User: The target is thioredoxin from a Chloroflexota bacterium.

Target sequence: MAEVEYITKNDFETKVLGSELPVLVDFTAAWCGPCKMVSPLVEELAGDWEGKARVYKMDVDSNPNLPVQYGVMGIPALLLFVKGAVAARVAGFKPKKQLLKTFESHL

Starting nanobody, numbered sequentially like the target: QVQLQESGGGLVQPGGSLRLSCAASGFTSSIVLMRWYRQAPGEEREFVAFIKWDGSEINYADSVKGRFTISRDNGKNTLYLQMNSLKPEDTAVYFCVAALSDGGFSWGQGTQVTVSS

This is the structural model for those sequences.
């Protein structure tokens, strides 16, 4: 059972931008219906990618500036950071197969 | 679809007050919370305040706490921002934003606030 850690703006630079591994960030909120469908998939990816990538969630209500700075125009939004830059992104709910297709070539 | 229109911006002296309004129309039953952001020239957009549409939570950026009050009108789909004790650094375009139950964000066009002597 993989629990995905929530991060905040305060640890974003260290945990995401400064990471030696690729980092997937799930921008989410508790009120978001489609986010509830994405969350189990993100947990599966966290398990699948152990040792290959880090996976975090960020609550957009508690961290209102950072998602806007990265052009998050709605949630859920999954952004993959590689060496401190966004390498790929998915907006809205997508099935796991499509998430893998989008992200795995960057790992 | 939700459409937002801001109003109430203008020119005001330091120490003055303004009240911004944001009228929501369209599929307003989908609104879960609303926010104010602002953007000064050459800067990134900055969070100002939010209100959950059910009234359960209000929050402010530290730079505006004690000076600005976010509110909504019961019976109207209108968001307000009461801005008191205005400072030159409050000069910006102010945007309202609706977060929708499907995860989407809807942004208004913005209203200019200028605080200048």
């Amino acid at each position: 059972m993989a629990e995905v850690e929530y991060i905040t703006k305060n640890d974003f630079e260290t945990k995401v931008l400064g990471s030696e591994l690729p980092v997937l960030v799930d921008f989410t909120a508790a009120w978001c219906g489609p986010c509830k469908m994405v969350s189990p998939l993100v947990e599966e990816l966290a398990g699948d990618w152990e040792g290959k990538a880090r996976v975090y969630k960020m609550d957009v209500d508690s961290n209102p500036n950072l998602p806007v700075q990265y052009g998050v125009m709605g949630i859920p939004a999954l952004l993959l950071f590689v060496k401190g830059a966004v390498a790929a992104r998915v907006a809205g709910f997508k099935p796991k197969k499509q998430l893998l297709k989008t992200f795995e070539s960057h790992l | 679809q939700v459409q937002l229109q801001e109003s109430g911006g203008g020119l005001v002296q330091p120490g003055g007050s303004l009240r911004l309004s944001c009228a929501a129309s369209g599929f307003t039953s989908s609104i879960v919370l609303m926010r104010w952001y602002r953007q000064a020239p050459g800067e990134e957009r900055e969070f100002v305040a939010f209100i959950k549409w059910d009234g359960s939570e209000i929050n402010y950026a530290d730079s505006v706490k004690g000076r600005f009050t976010i509110s909504r009108d019961n019976g109207k789909n209108t968001l307000y921002l009461q801005m008191n004790s205005l400072k030159p650094e409050d000069t910006a375009v102010y945007f309202c934003v609706a977060a929708l139950s499907d995860g989407g964000f809807s942004w208004g066009q913005g209203t200019q606030v200028t605080v200048s002597s």

Expert: Every structure and outcome here comes from a computer prediction, with no laboratory measurement behind it.

User: What does D102T do in the nanobody's CDR3?

Expert: It is predicted to impair binding, so the starting design remains the parent sequence. Aspartate and threonine both only graze the target's P34 and I75, while the nanobody's framework Y37 loses its packing against target P64. Aspartate may help shape the loop, but the local contacts don't explain the drop.

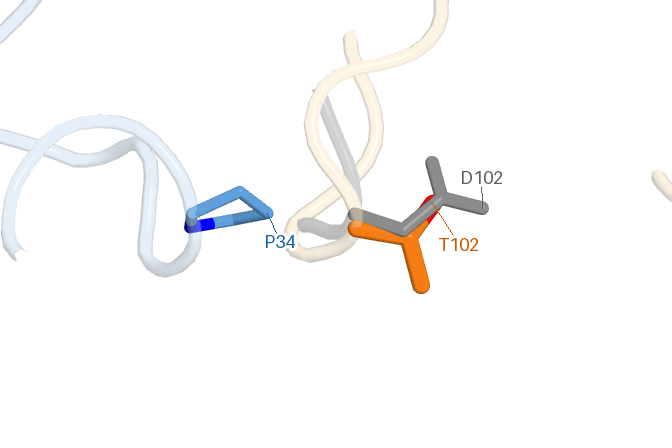
The D102T site beside target P34, with the old side chain in gray, the new one in orange and the target in blue. Throughout, dashed lines are the polar contacts of just the one model drawn; the text follows the consensus of the predictions, so the two can differ.

User: What about V32A, in CDR1?

Expert: Predicted binding is about the same, and the substitution is not kept. Alanine rests against the target's W31 as valine does, suggesting that a small nonpolar side chain suffices. The nanobody's S101 also gains a backbone hydrogen bond to target G33, without evident benefit.

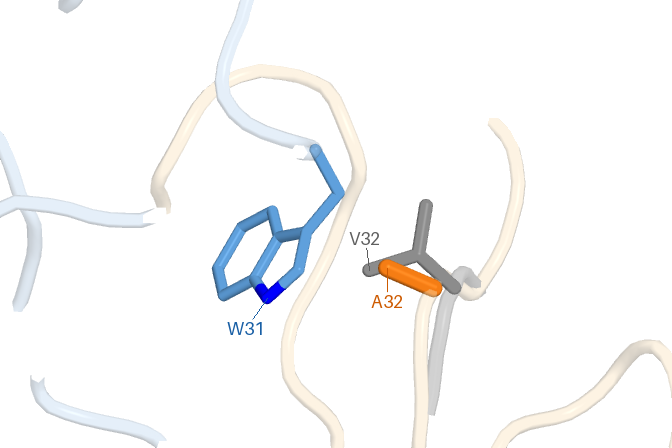
V32A next to the target's W31.

User: And F50Y, in CDR2?

Expert: The modelled interaction is essentially unchanged, so F50 stays. Either ring only brushes the target's D61, and the added hydroxyl finds no steady partner on the target.

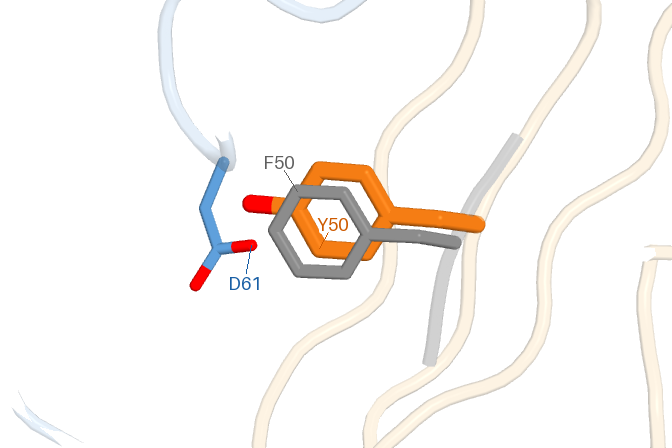
F50Y with target residue D61.

User: How does S101G fare in CDR3?

Expert: It makes little predicted difference and is set aside. Serine skims the target's W31, C32, G33 and P34, whereas glycine makes a backbone hydrogen bond to G33. The serine side chain appears to contribute little.

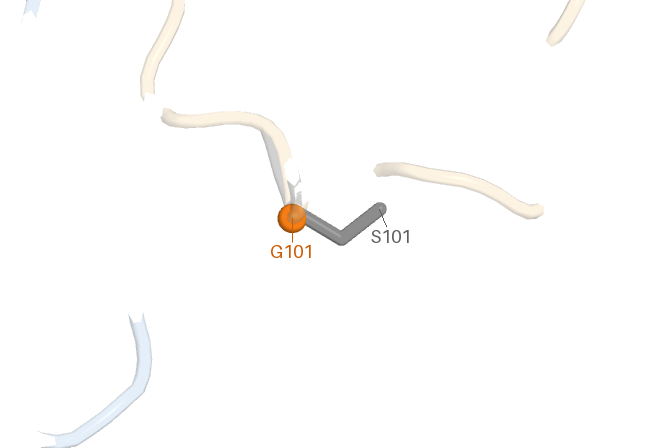
The S101G site, with no target residue near enough to be drawn.

User: What happens with K52R, in CDR2?

Expert: The modelled interaction gets stronger, and this design becomes the parent sequence. Lysine has no lasting contact with the target, but arginine forms a salt bridge to its D61, already the partner of the nanobody's R35. The charge is the same, so the gain probably comes from arginine's longer reach and its flat guanidinium group, which pairs well with a carboxylate.

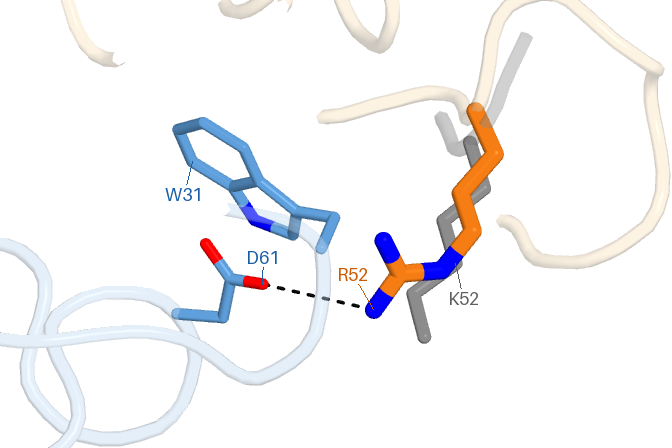
K52R with the target's W31 and D61.

User: What does G103F/F105W do to CDR3?

Expert: The design is much less likely to bind, by the model, and both substitutions are dropped. In the parent sequence, G103 makes a backbone hydrogen bond to target I75. F105 nestles against target W31 and the loop from V72 to I75, with its backbone bonded to M73.

F103 holds no steady contact, and W105 lies against target V60, V68, M73 and G74, losing W31, V72, I75 and the bond to M73. New hydrogen bonds from the nanobody's S101 to target G33 and from its W107 to target M73 don't compensate. This design alone cannot separate the effects of the substitutions.

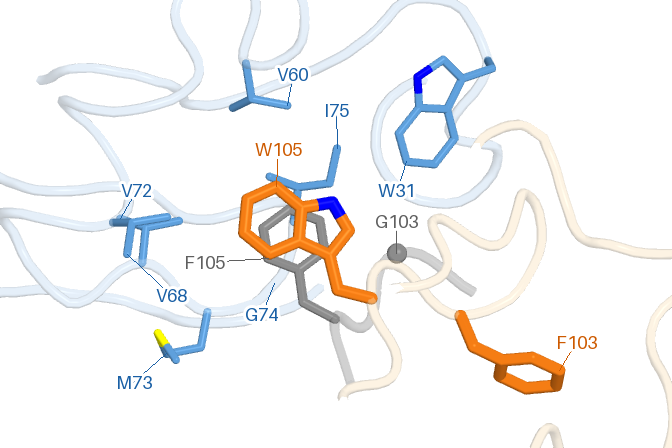
G103F/F105W among target residues W31, V60, V68 and V72 to I75.

User: What about G103Y by itself?

Expert: Predicted binding holds roughly level, and the parent sequence stands. Tyrosine gives up the backbone bond to target I75, touching it and P34 only lightly, and the nanobody's F105 loses its packing and bond with target M73. Meanwhile, the nanobody's R45 shifts from target V68 to M73, and its R35 and S101 gain hydrogen bonds to the backbones of target V60 and G33. These gains may offset the losses.

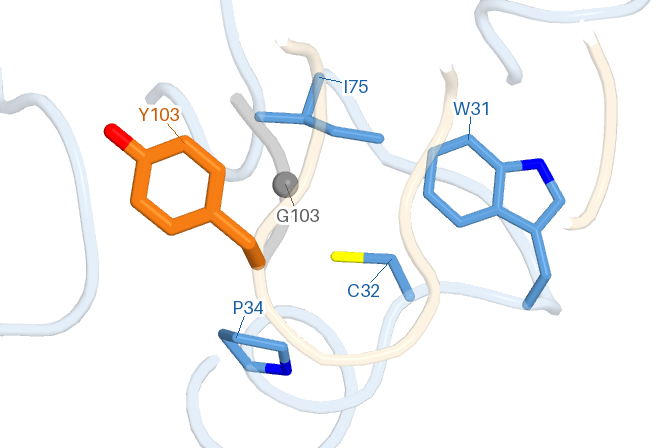
G103Y near the target's W31, C32, P34 and I75.

User: And F105N?

Expert: It is expected to hurt badly, so F105 stays. The model can no longer place the nanobody on the target with confidence, leaving no new contacts to read. A small polar amide is presumably a poor substitute for a phenyl ring on the largely hydrophobic surface around target W31, M73 and I75.

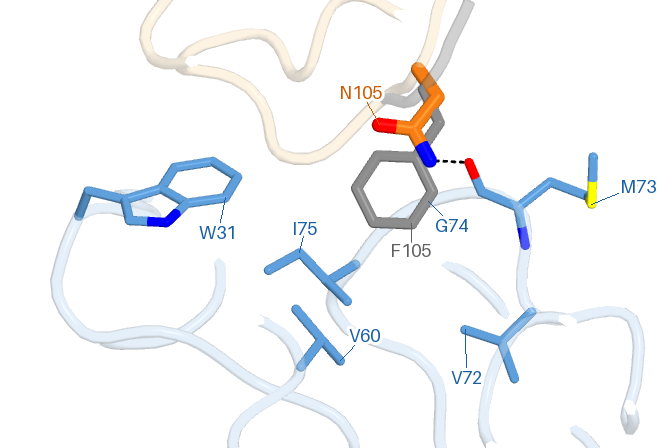
F105N with target W31, V60 and V72 to I75.

User: What comes of L33K/F105V, in CDR1 and CDR3?

Expert: Predicted binding is far weaker, and neither is carried forward. The nanobody's L33 and F105 both lean on target W31 in the parent sequence, and with the pair replaced no reliable complex emerges. Lysine brings charge to a nonpolar contact and valine covers less surface than phenylalanine, so either or both could be responsible.

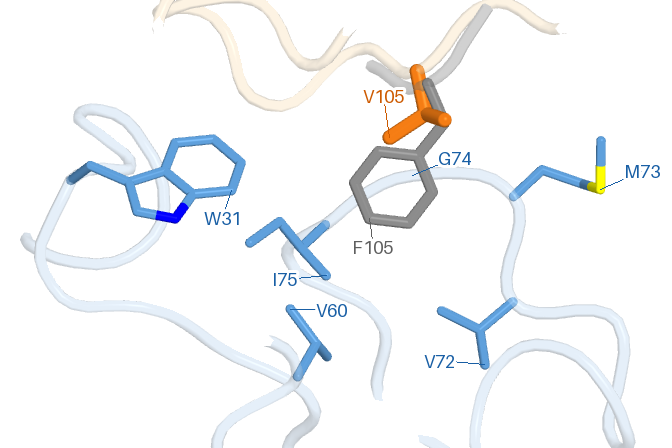
The F105V site with target W31, V60 and V72 to I75.

User: How about V32A/I58T, in CDR1 and CDR2?

Expert: The pair is predicted to improve binding and joins K52R in the parent sequence. A32 keeps the contact with target W31, while neither isoleucine nor threonine at 58 steadily engages the target. The nanobody's S101 gains the backbone bond to target G33, and its E44 stops resting against target Q69.

These contacts don't explain the gain, since the G33 bond also appears in designs that don't improve. V32A alone is neutral in the starting design, but I58T is not tested separately, so the credit belongs to the pair.

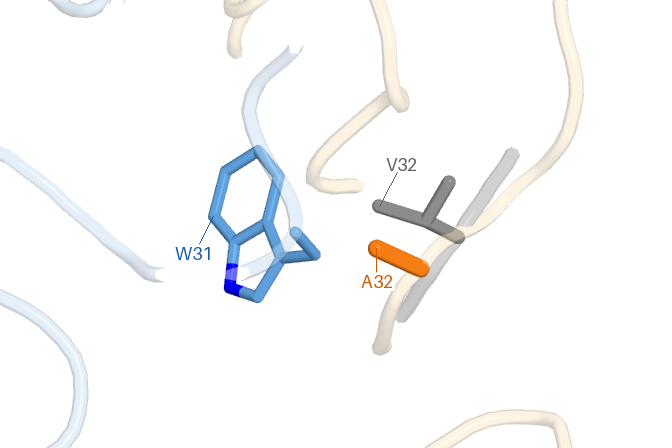
The V32A site against target W31.

User: What is the effect of A99Y, in CDR3?

Expert: The modelled interaction gets weaker, so alanine remains. Tyrosine still meets target W31, but the nanobody's F105 loses its own contact there. The nanobody's R35 also trades its salt bridge with target D61 for hydrogen bonds to the V60 and D61 backbones and contact with P64. The larger ring probably crowds its neighbors out of better positions.

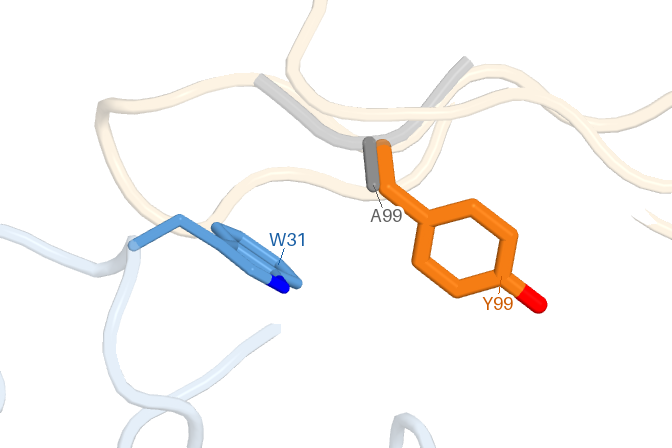
A99Y beside the target's W31.

User: And F105W on its own?

Expert: It is predicted to impair binding severely and is discarded. Tryptophan keeps target M73 and G74 and reaches V60, V68 and V72, but loses W31, I75 and the backbone bond to M73. The nanobody's E44 regains contact with target Q69, to no avail. The bigger ring apparently cannot sit where phenylalanine does, which could also account for the result with G103F/F105W.

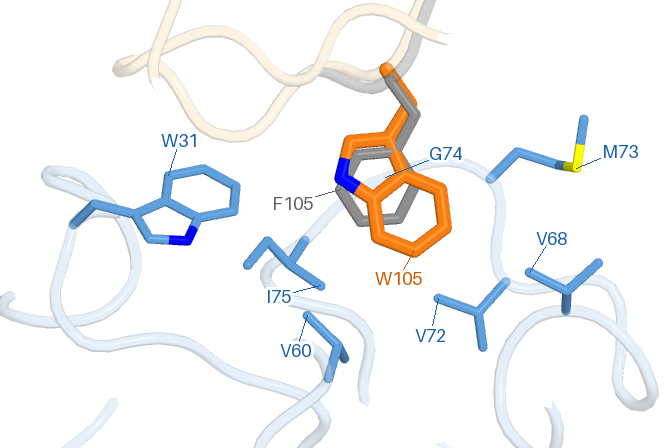
F105W among target W31, V60, V68 and V72 to I75.

User: What does D102E do?

Expert: Predicted binding is much weaker, and D102 is retained. Glutamate, like aspartate, makes only glancing contact with target P34 and I75, but the nanobody's F105 comes away from I75. Negative charge alone is evidently not enough. With threonine also unfavorable, aspartate's particular geometry may support the loop, though that is an inference.

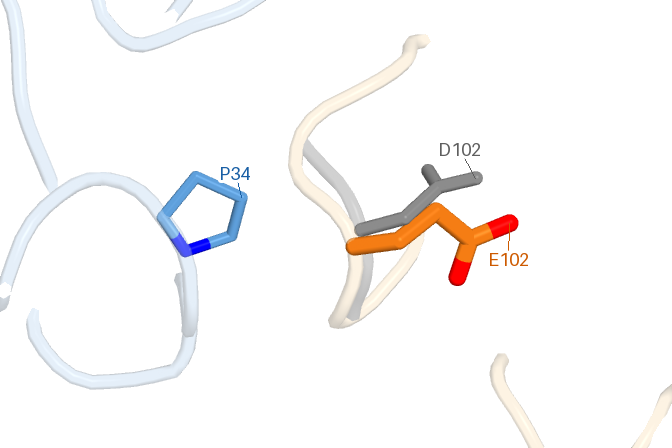
D102E near target P34.

User: What about G103A?

Expert: This is expected to hurt a great deal, so glycine stays. Position 103 loses its backbone bond to target I75, and the nanobody's F105 loses its bond to M73 while picking up V60. The nanobody's W107 leaves target V68 and bonds to the M73 backbone.

Glycine may permit a backbone shape that side chains disturb. Yet G103Y loses the same bonds at little predicted cost in an earlier parent sequence, perhaps through different compensating contacts, so size alone is no explanation.

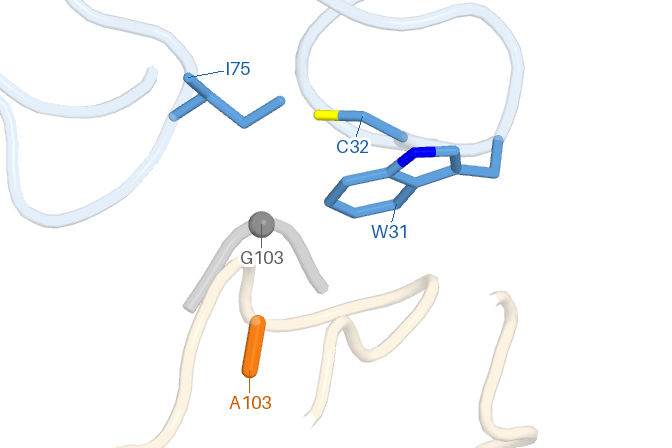
G103A with the target's W31, C32 and I75.

User: How does G103R/G104H turn out?

Expert: By the model, it is far less likely to bind, and the parent sequence is unchanged. Beforehand, G103 bonds to target I75 and the neighboring G104 just reaches target M73. Afterwards, the model finds no dependable docking arrangement. Replacing both glycines may restrict CDR3 too much, but neither substitution can be singled out.

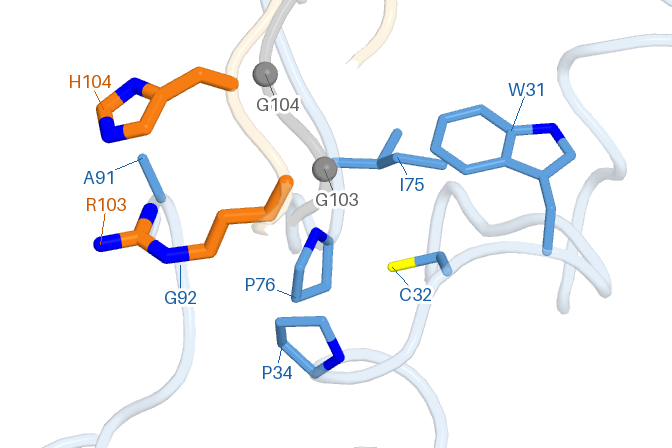
G103R/G104H with target W31, C32, P34, I75, P76, A91 and G92.

User: And G104F?

Expert: The modelled interaction is about as strong as before, and the substitution is not adopted. Glycine brushes target M73, and phenylalanine brushes M73 and G74. There seems to be room for a large side chain, but little for the ring to grip.

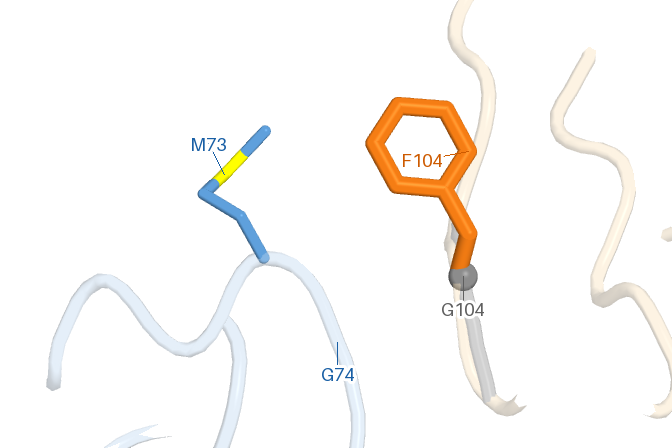
G104F beside target M73 and G74.

User: What does G104R do?

Expert: It is expected to help, and it enters the parent sequence. Arginine itself only skims target M73 and G74, with no salt bridge, but the nanobody's F105 gains contact with target V72. Arginine may settle the loop so that F105 fits better, although the contacts only hint at this.

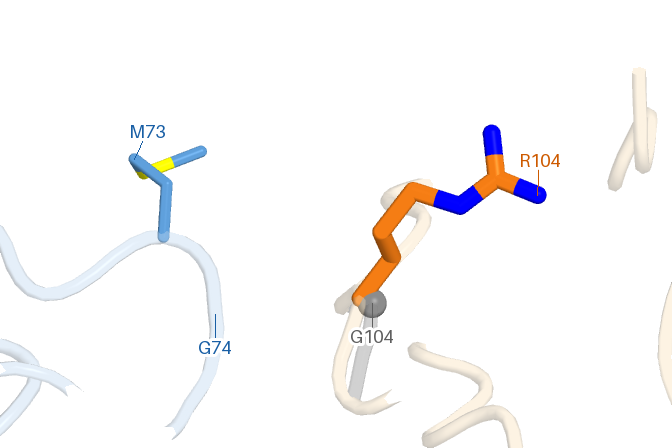
G104R alongside the target's M73 and G74.

User: Which design is best overall?

Expert: The one carrying V32A/K52R/I58T/G104R. Its predicted binding is far stronger than the starting design's, and its interface is modelled with confidence.

Final sequence: QVQLQESGGGLVQPGGSLRLSCAASGFTSSIALMRWYRQAPGEEREFVAFIRWDGSETNYADSVKGRFTISRDNGKNTLYLQMNSLKPEDTAVYFCVAALSDGRFSWGQGTQVTVSS

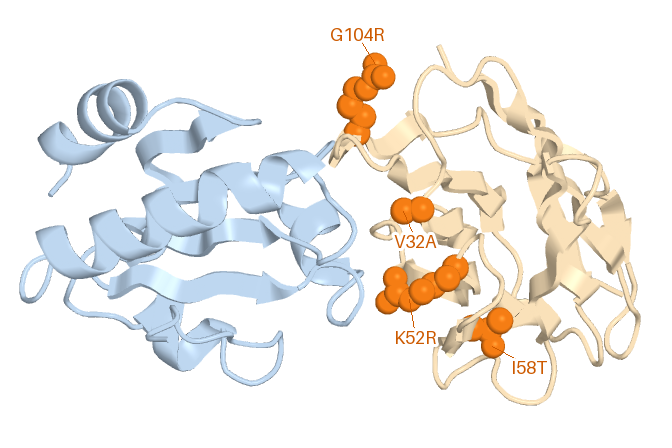
The final complex, with the target in pale blue, the nanobody in pale orange and side chains that differ from the start as orange spheres.

User: What does this target want from a binder?

Expert: The predictions favor nonpolar cover for target W31, supplied by the nanobody's A32, L33, A99 and F105. Phenylalanine suits 105 best of the residues tried, spanning W31 and the target's V72 to I75 loop. Backbone hydrogen bonds from the nanobody's S101, G103 and F105 to target G33, I75 and M73, respectively, hold CDR3 alongside.

Target D61 favors arginine partners at nanobody positions 35 and 52. The framework completes the modelled interface, with Y37, F47, R45 and W107 around target P64, N65 and V68, and E44 hydrogen-bonded to Q69, though no substitution tests these positions.

The predictions also favor aspartate at 102, arginine at 104 and threonine at 58 together with A32, despite little direct contact at 58, 102 or 104. They argue against enlarging A99 to tyrosine or swapping F105 for something bulkier or small and polar. Glycine is the safest choice at 103, where tyrosine is tolerated but alanine is not.